# Side-chain changes in a minibinder against a GCN5-related N-acetyltransferase

The target is a GCN5-related N-acetyltransferase from Methylobacteriaceae.

Target sequence: MDRPDGPADILLRRSEGPDDAPFLLTLFAVAQGGPLAALDPPLRDLLLRQSFAGQTATYRARHPQGRFEIVECSGRPVGRIVTDRDVAALTIVDLALLPEWRGRGLGTRLLEDILAEARAAGLPVRLSVAAQNAGARRLYARLGFRAVASSDLALDLAWTPAP

Starting binder sequence: LSKGLTKEELIKIFEAYIKVFEIMIEIESRFSDVPPEKDPEYDRGPLEQIEYLKELIEETKAA

Predicted complex (target, then binder):
């Protein structure tokens, strides 16, 4: 069974480094690369690398004080979380897990850690999610996020600490 | 560009990937403290990828 066991599996968030780029490209490809699956590898890989480089540049430019973290489970990289905290809010910029690690409660554990940090700081938590991502939308709703704006492409969600 | 795909199939793949970038731009524009018109990465990153994909579509039609 590939399921994490509770206390025996250690979930760790650590800072990204340059050596994480191949893992992050793999994670980007499984999260965003679905439309490219039928292309031959040279063109598929080119488009994925350009797309990943573009996302990376945008994240760094928009969130220069952001925390860019690898999520590890028992010493293995399994995902990424990018957050940006300022005086007004804690923003979840990106949260992604490898497919084999989804559906095991890791996303919930990571989000609960973020919500606990926000609660201690008295800050709301904000994110945007693709409108088509029904699974993520249901998860955020279960954790108490509420829609504060929407478009055809995306929903803006917010979570507020209880009084 | 890819063996075993029709022109129509290639174009649909590129159009679907343009949609990925459109969603990415929409999401990231909602969290930015820097207006998009003042952020040079905004104009060169995902928007340039959309333009590149549009060029690939036109090349595919012309082949």
């Amino acid at each position: 069974m590939d399921r994490p066991d509770g206390p025996a599996d250690i979930l760790l968030r650590r800072s990204e480094g340059p050596d994480d780029a191949p893992f992050l490209l793999t994670l980007f490809a499984v999260a965003q690369g679905g439309p490219l699956a039928a292309l031959d590898p040279p063109l598929r890989d080119l488009l994925l690398r350009q797309s990943f480089a573009g996302q990376t540049a945008t994240y760094r430019a928009r969130h220069p004080q952001g925390r860019f973290e690898i999520v590890e489970c028992s010493g293995r990289p399994v995902g990424r979380i990018v957050t940006d905290r300022d005086v007004a809010a804690l923003t979840i910029v990106d949260l992604a897990l490898l497919p084999e690690w989804r559906g095991r409660g890791l996303g919930t554990r990571l989000l609960e850690d973020i919500l606990a940090e926000a609660r201690a700081a008295g800050l709301p938590v904000r994110l945007s999610v693709a409108a088509q991502n029904a699974g993520a939308r249901r998860l955020y709703a279960r954790l108490g996020f509420r829609a504060v704006a929407s478009s055809d492409l995306a929903l803006d969600l917010a979570w507020t600490p209880a009084p | 560009l890819s063996k075993g795909l029709t022109k129509e199939e290639l174009i649909k793949i590129f159009e679907a990937y343009i949609k990925v970038f459109e969603i990415m731009i929409e999401i990231e524009s909602r969290f930015s403290d820097v207006p998009p018109e003042k952020d040079p990465e905004y104009d060169r990153g995902p928007l340039e990828q959309i333009e590149y994909l549009k060029e690939l579509i036109e090349e595919t039609k012309a082949a």

All structures and binding effects described here are predicted by computation, and none has been measured.

## Tyrosine 17 to tryptophan

Changing tyrosine 17 to tryptophan, in the binder's first helix, gives a better predicted binder than the starting design. Tyr17 lies against the target's Pro35, Leu36 and Ser51 and forms a hydrogen bond with Ser51. Trp17 preserves these interactions and also reaches target Phe28, Gln32, Gly33 and Leu48. The larger ring probably fills this mostly nonpolar pocket more completely, outweighing some packing lost elsewhere. This variant becomes the current lead.

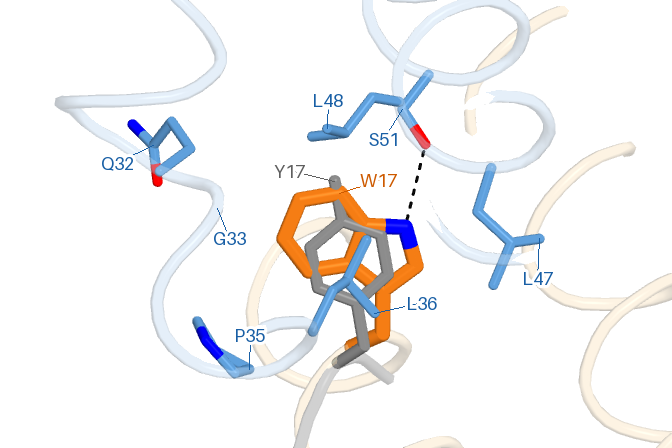
Tyrosine 17 to tryptophan, with the old side chain in gray, the new one in orange, and target residues including Pro35, Leu36 and Ser51 in blue. Only one of the repeated predictions is pictured each time, with dashes for its possible hydrogen bonds; the discussion ignores those that don't recur across predictions.

## Tyrosine 52 to glutamate

With tyrosine 52 changed to glutamate in its second helix, the binder ranks worse than the current lead. Tyr52 rests on target Leu47, whereas the variant cannot be placed reliably on the target. A charged carboxylate is likely a poor substitute for an aromatic ring beside leucine. Tyr52 stays.

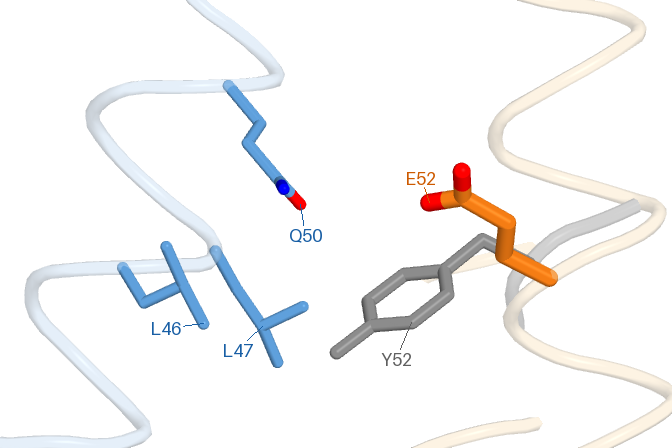
Tyrosine 52 to glutamate, beside target Leu46, Leu47 and Gln50.

## Glutamate 28 to arginine

A change of glutamate 28 to arginine, late in the first helix, makes a far poorer predicted binder. In the current lead, Glu28 fits against target Thr58, Tyr59 and Arg62 and hydrogen-bonds to His63. The variant has no dependable modelled position. Reversing the charge may both break that bond and repel target Arg62, and the change is dropped.

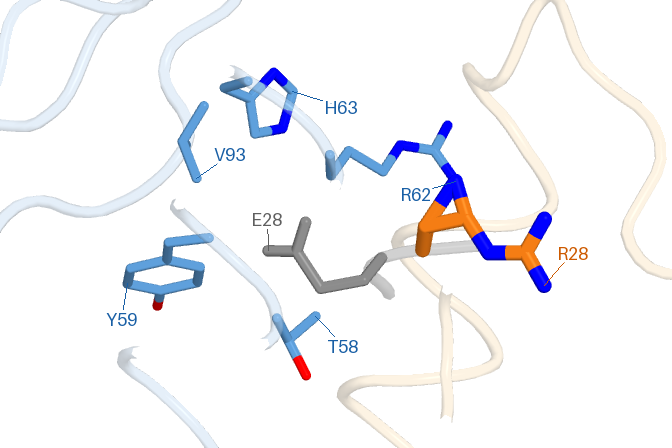
Glutamate 28 to arginine, among target Thr58, Tyr59, Arg62 and His63.

## Lysine 19 to leucine

The variant changing lysine 19 to leucine, in the first helix, is predicted to bind worse. Lys19 lies along target Leu153, which Leu19 only grazes, so reach may matter more here than hydrophobicity. Contacts also come and go elsewhere, including a lost backbone hydrogen bond between binder Tyr42 and target Thr58. The current lead keeps its lysine.

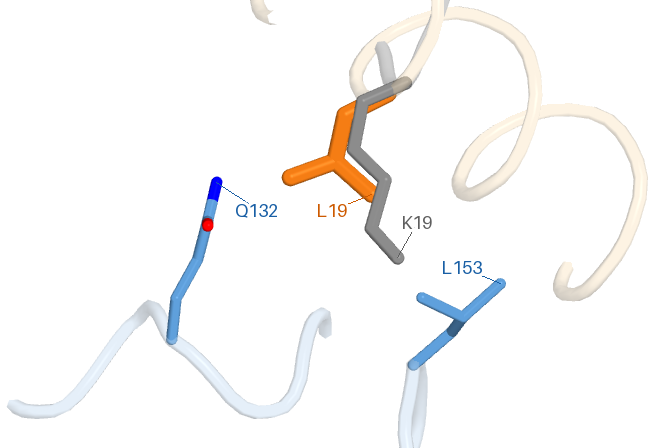
Lysine 19 to leucine, near target Gln132 and Leu153.

## Leucine 5 to isoleucine

Changing leucine 5 to isoleucine, in the binder's opening loop, yields a poorer predicted binder. Both side chains touch target Ala38, so the local contact does not explain the result. Farther away, binder Phe31 loses target His63 and binder Leu53 loses target Leu47, which may reflect a small shift in seating. Leu5 is retained.

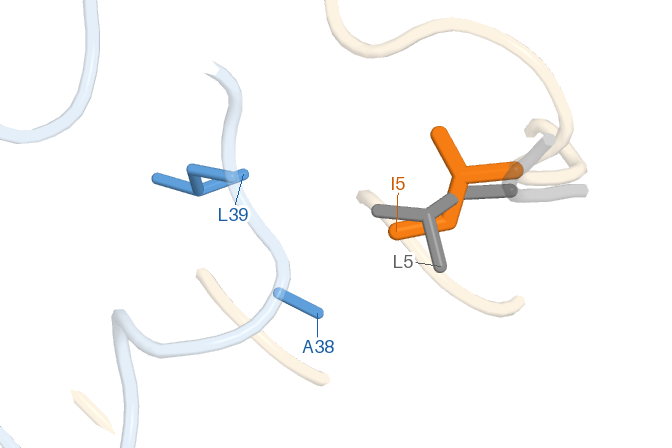
Leucine 5 to isoleucine, next to target Ala38 and Leu39.

## Arginine 30 to histidine

When arginine 30 is changed to histidine, in the loop between the binder's helices, the design ranks far worse. Arg30 lies against target Asp156 and forms a salt bridge with it, while the variant's placement is uncertain. Histidine is shorter and mostly uncharged at neutral pH, so it probably cannot sustain that pairing. Arg30 remains.

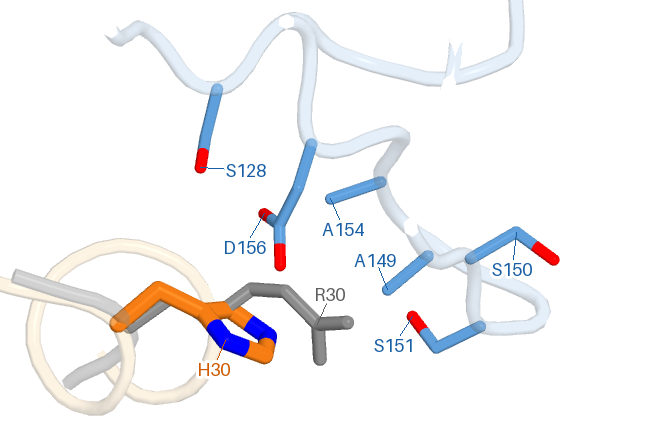
Arginine 30 to histidine, laid onto the earlier design's pose near target Ser128 and Asp156.

## Leucine 5 to aspartate and tyrosine 52 to leucine

Together, leucine 5 to aspartate and tyrosine 52 to leucine produce a far poorer predicted binder. The original residues contact target Ala38 and Leu47, respectively, and no trustworthy complex emerges without them. Aspartate brings charge to a nonpolar contact, and leucine removes a broad ring. Either could be responsible, and neither is carried forward.

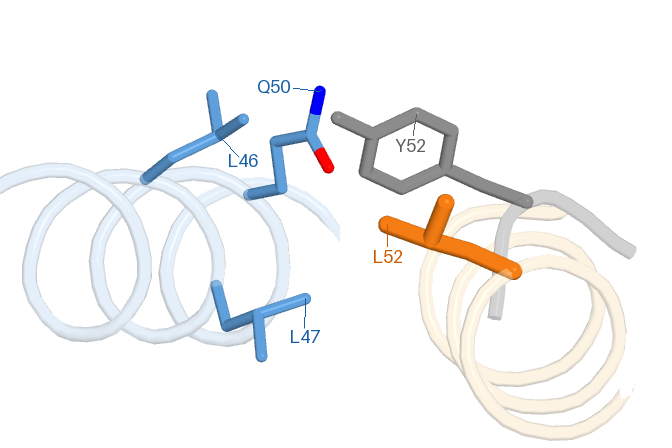
Tyrosine 52 to leucine, with target Leu46, Leu47 and Gln50.

## Isoleucine 27 to leucine

After a change of isoleucine 27 to leucine, in the first helix, the design is predicted to bind far worse. Ile27 sits against Ser128 on a target strand, but where Leu27 would sit is unresolved. The two side chains have the same size and differ in branching, which suggests that shape matters at this spot. Ile27 is kept.

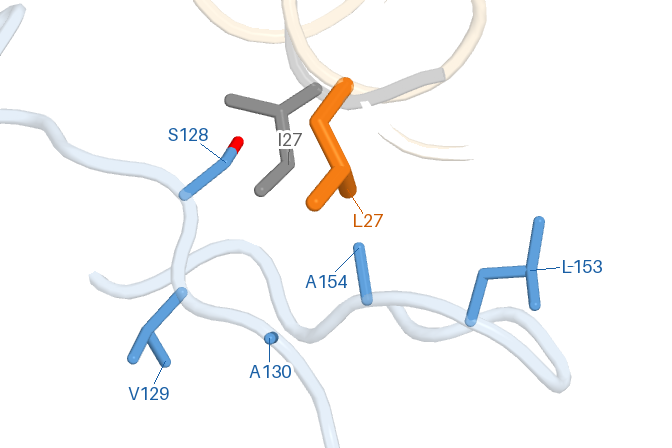
Isoleucine 27 to leucine, superimposed on the earlier design's pose by target Ser128, Val129 and Ala130.

## Tyrosine 42 to glutamate

The variant with tyrosine 42 changed to glutamate, in the second helix, ranks far worse and is set aside. Tyr42 leans on target Ala61 and Arg62 and has a backbone hydrogen bond with target Thr58. Glutamate might be expected to attract the arginine, yet no reliable arrangement is found. Lost packing or added negative charge on an already acidic binder could be the cause.

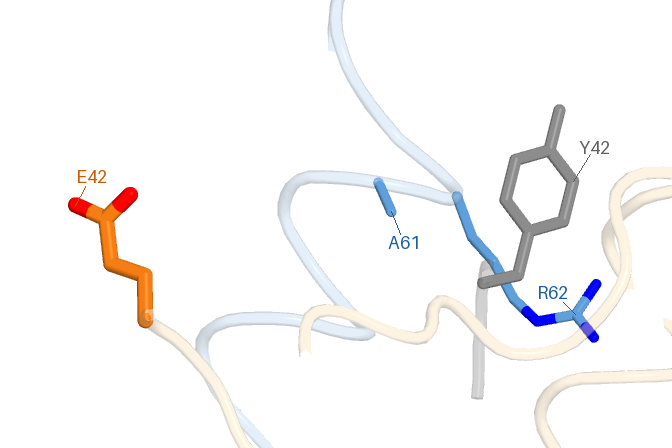
Tyrosine 42 to glutamate, overlaid on the earlier design's pose beside target Ala61 and Arg62.

## Lysine 3 to threonine and glutamine 49 to serine

Combining lysine 3 to threonine with glutamine 49 to serine gives a much poorer predicted binder. Lys3, in the opening loop, makes a backbone hydrogen bond to target Asp40, and Gln49, in the second helix, touches target Gln50. The variant's binding geometry is unclear. Serine may be too short, or threonine may reshape the loop, but the effects cannot be separated. Both changes are discarded.

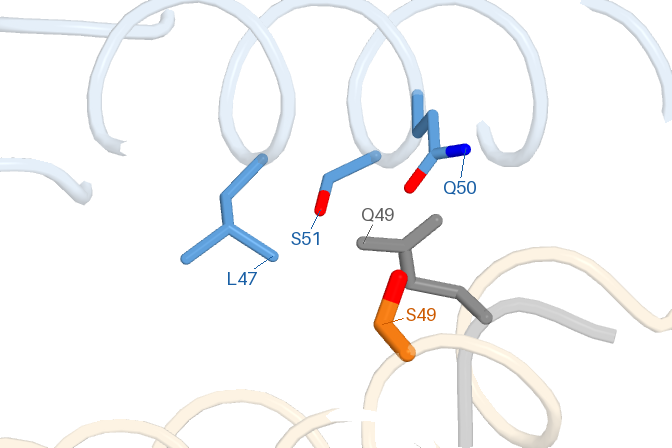
Glutamine 49 to serine, near target Leu47, Gln50 and Ser51.

## Glutamate 28 to valine

With glutamate 28 changed to valine, the binder is predicted to bind far worse than the current lead. No firm placement is obtained, and valine's side chain could not replace the hydrogen bond to target His63. Since neutral valine and positive arginine both fare badly, the likely common cause is the loss of glutamate's own interactions. Glu28 stays.

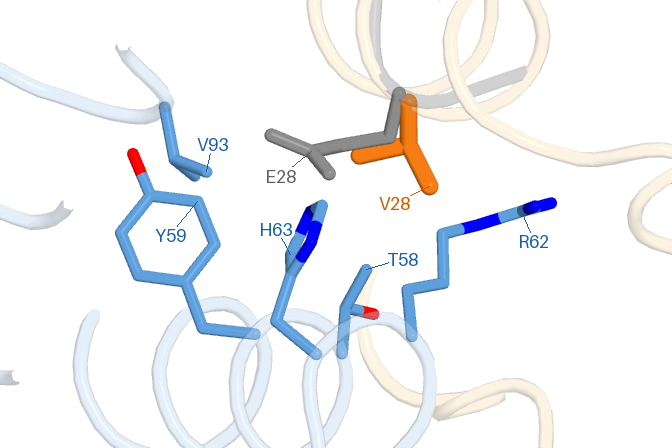
Glutamate 28 to valine, laid onto the earlier design's pose among target Tyr59, Arg62 and His63.

## Tyrosine 42 to arginine

Changing tyrosine 42 to arginine leaves the ranking about the same. Arg42 gives up the contacts with target Thr58 and Ala61 but still lies against target Arg62, despite their like charges. Set beside the glutamate result, this suggests that a large side chain able to cover Arg62 matters more here than an opposite charge. The current lead keeps Tyr42.

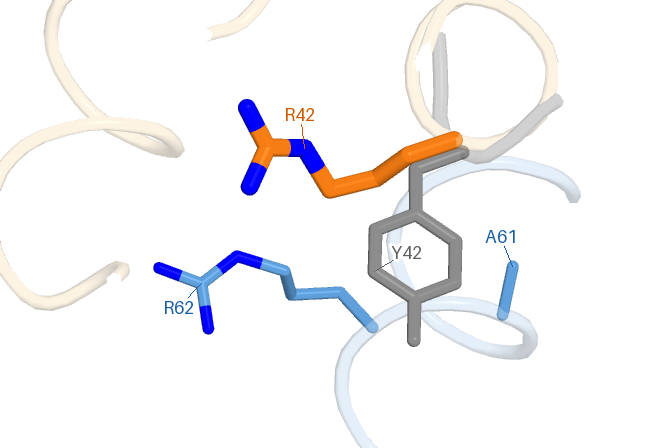
Tyrosine 42 to arginine, alongside target Ala61 and Arg62.

## Arginine 30 to serine

The change of arginine 30 to serine makes a far poorer predicted binder and is not kept. The complex cannot be modelled with confidence, and serine has neither the length nor the charge for a salt bridge with target Asp156. As with histidine, losing that pairing is the simplest interpretation.

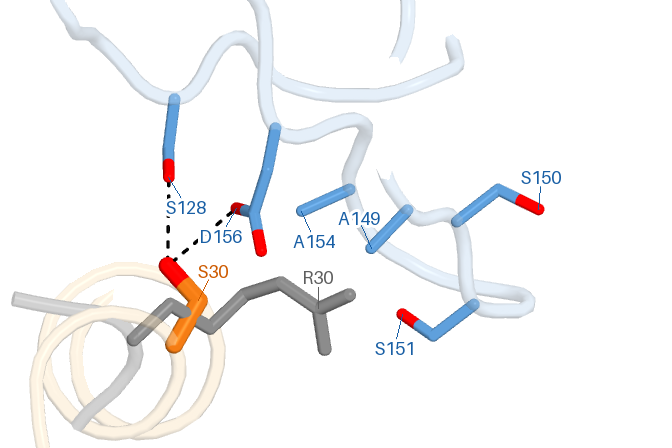
Arginine 30 to serine, with target Ser128, Ser151 and Asp156.

## Isoleucine 23 to leucine

A variant changing isoleucine 23 to leucine, in the first helix, ranks far worse. Ile23 touches target Leu153, while the leucine variant has no well-defined seat on the target. Moving the branch one carbon farther from the backbone may put bulk where the interface cannot accept it. Ile23 is retained.

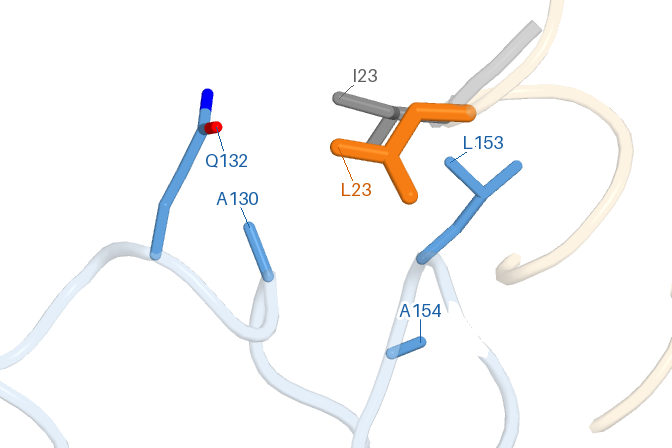
Isoleucine 23 to leucine, superimposed on the earlier design's pose near target Ala130 and Leu153.

## Isoleucine 13 to asparagine

Once isoleucine 13 is changed to asparagine, the design is predicted to bind much worse. From the first helix, Ile13 nestles against target Leu36 and Leu39. The variant cannot be positioned with any certainty, plausibly because a polar amide finds no hydrogen-bond partner among leucine side chains. The current lead is unchanged.

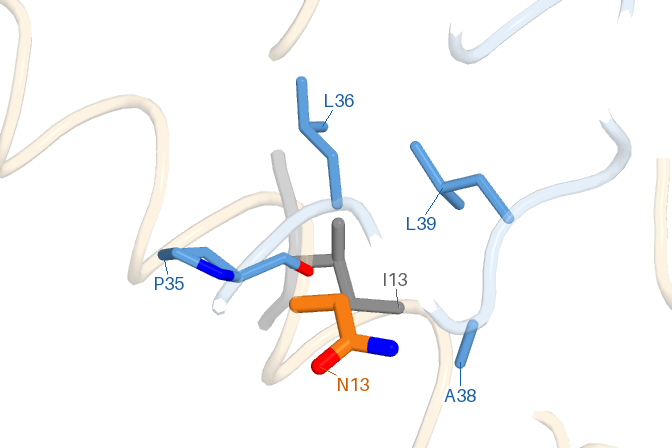
Isoleucine 13 to asparagine, beside target Pro35, Leu36 and Leu39.

## Serine 2 to glutamine and proline 46 to leucine

Changing serine 2 to glutamine and proline 46 to leucine gives a far better predicted binder. In the opening loop, Gln2 keeps serine's hydrogen bond to the backbone of target Asp40 and adds packing against target Leu39, Asp40 and Leu43. In the second helix, Pro46 touches only target Gly54, whereas Leu46 extends to Gln55 and Thr58 as well. Removing proline may also steady that helix.

The connecting loop adjusts too: binder Arg30 gains target Ser128, and binder Phe31 exchanges target His63 and Thr91 for Arg126 and Val148. Neither change is tested alone, so the credit belongs to the pair. Both join Trp17 in the current lead.

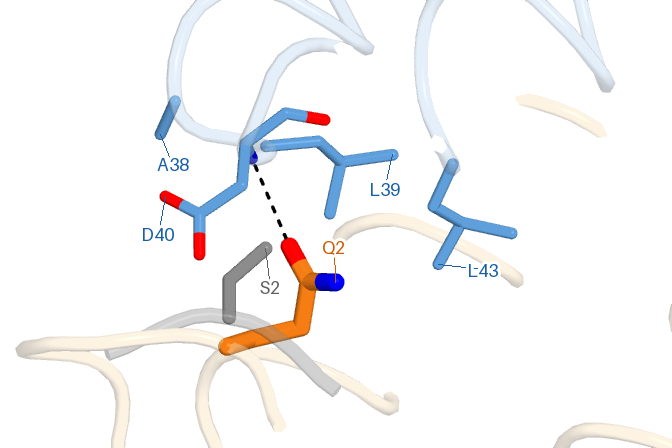
Serine 2 to glutamine, with target Leu39, Asp40 and Leu43.

## Aspartate 39 to alanine

With aspartate 39 changed to alanine, early in the second helix, the variant ranks better. Asp39 forms a salt bridge with target Arg62, which Ala39 scarcely reaches, so the local contacts do not account for the gain. Binder Gln49 does acquire a hydrogen bond to target Gln50, and the old salt bridge may contribute little once the cost of shedding water is paid. This variant becomes the current lead.

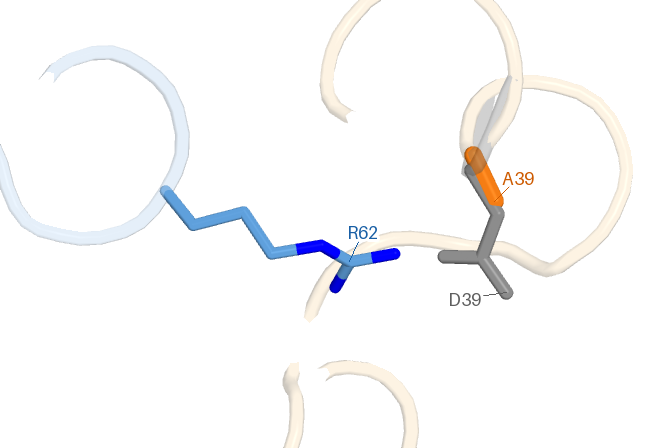
Aspartate 39 to alanine, next to target Arg62.

## Isoleucine 23 to threonine

The variant changing isoleucine 23 to threonine is predicted to bind about as well as the current lead. Its contact moves from target Leu153 to target Ala130. Threonine, like isoleucine and unlike leucine, branches at the beta carbon, which may explain why it is tolerated. With no clear gain, Ile23 stays.

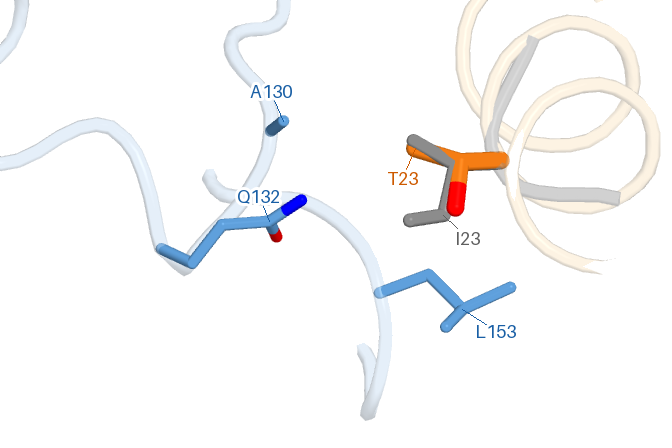
Isoleucine 23 to threonine, near target Ala130, Gln132 and Leu153.

## Phenylalanine 31 to tyrosine

Changing phenylalanine 31 to tyrosine, in the connecting loop, gives a comparable predicted binder. Both rings lie against target Arg126, Leu127 and Asp156. Tyrosine adds a hydrogen bond to the backbone of target Leu157 but loses contact with target Val148, and the two effects may cancel. Phe31 is kept.

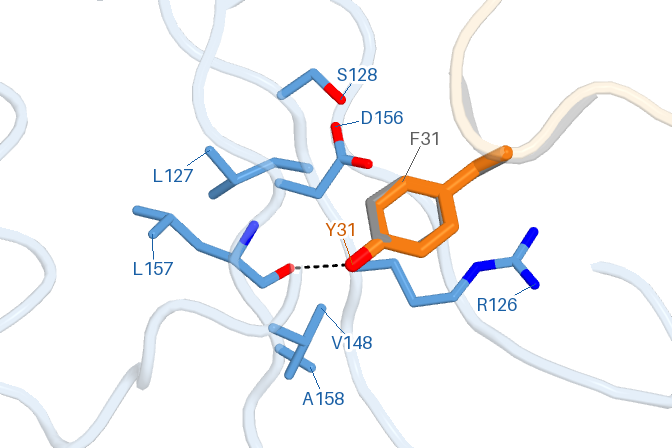
Phenylalanine 31 to tyrosine, among target Arg126, Val148, Asp156 and Leu157.

## The final design

The best design overall carries serine 2 to glutamine, tyrosine 17 to tryptophan, aspartate 39 to alanine and proline 46 to leucine. It is predicted to bind far better than the starting design, and its interface is modelled with confidence.

Final binder sequence: LQKGLTKEELIKIFEAWIKVFEIMIEIESRFSDVPPEKAPEYDRGLLEQIEYLKELIEETKAA

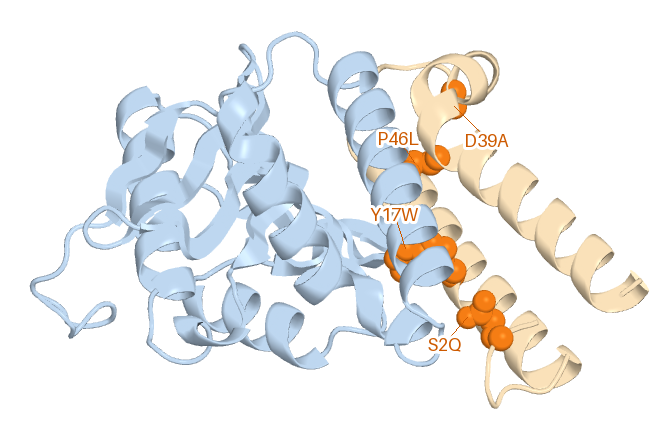
The final complex, with the target in pale blue, the binder in pale orange, and side chains that differ from the start as orange spheres.

## What this target wants from a binder

Against the target's helices, the predictions favor generous packing: tryptophan at binder position 17 in the pocket around target Pro35 and Leu36, nonpolar isoleucine at 13, and tyrosine at 52 over target Leu47. Binder Gln2 and Leu46 are favored as a pair that extends this coverage. Leucine is preferred at binder position 5, and the long lysine at 19.

The predictions also favor binder Arg30 paired with target Asp156, and binder Glu28 beside target Arg62 and His63. Opposite charges are not always rewarded, however. Near target Arg62, alanine ranks above aspartate at binder position 39, and position 42 accepts tyrosine or arginine but not glutamate.

Around the target's strands, the favored binder residues are isoleucine at 27, a beta-branched residue at 23 and an aromatic ring at 31. The changes to avoid, as predicted, are leucine at 23 or 27, polar or charged groups at the nonpolar contacts of 13 and 52, and replacements that give up the interactions of Glu28 or Arg30.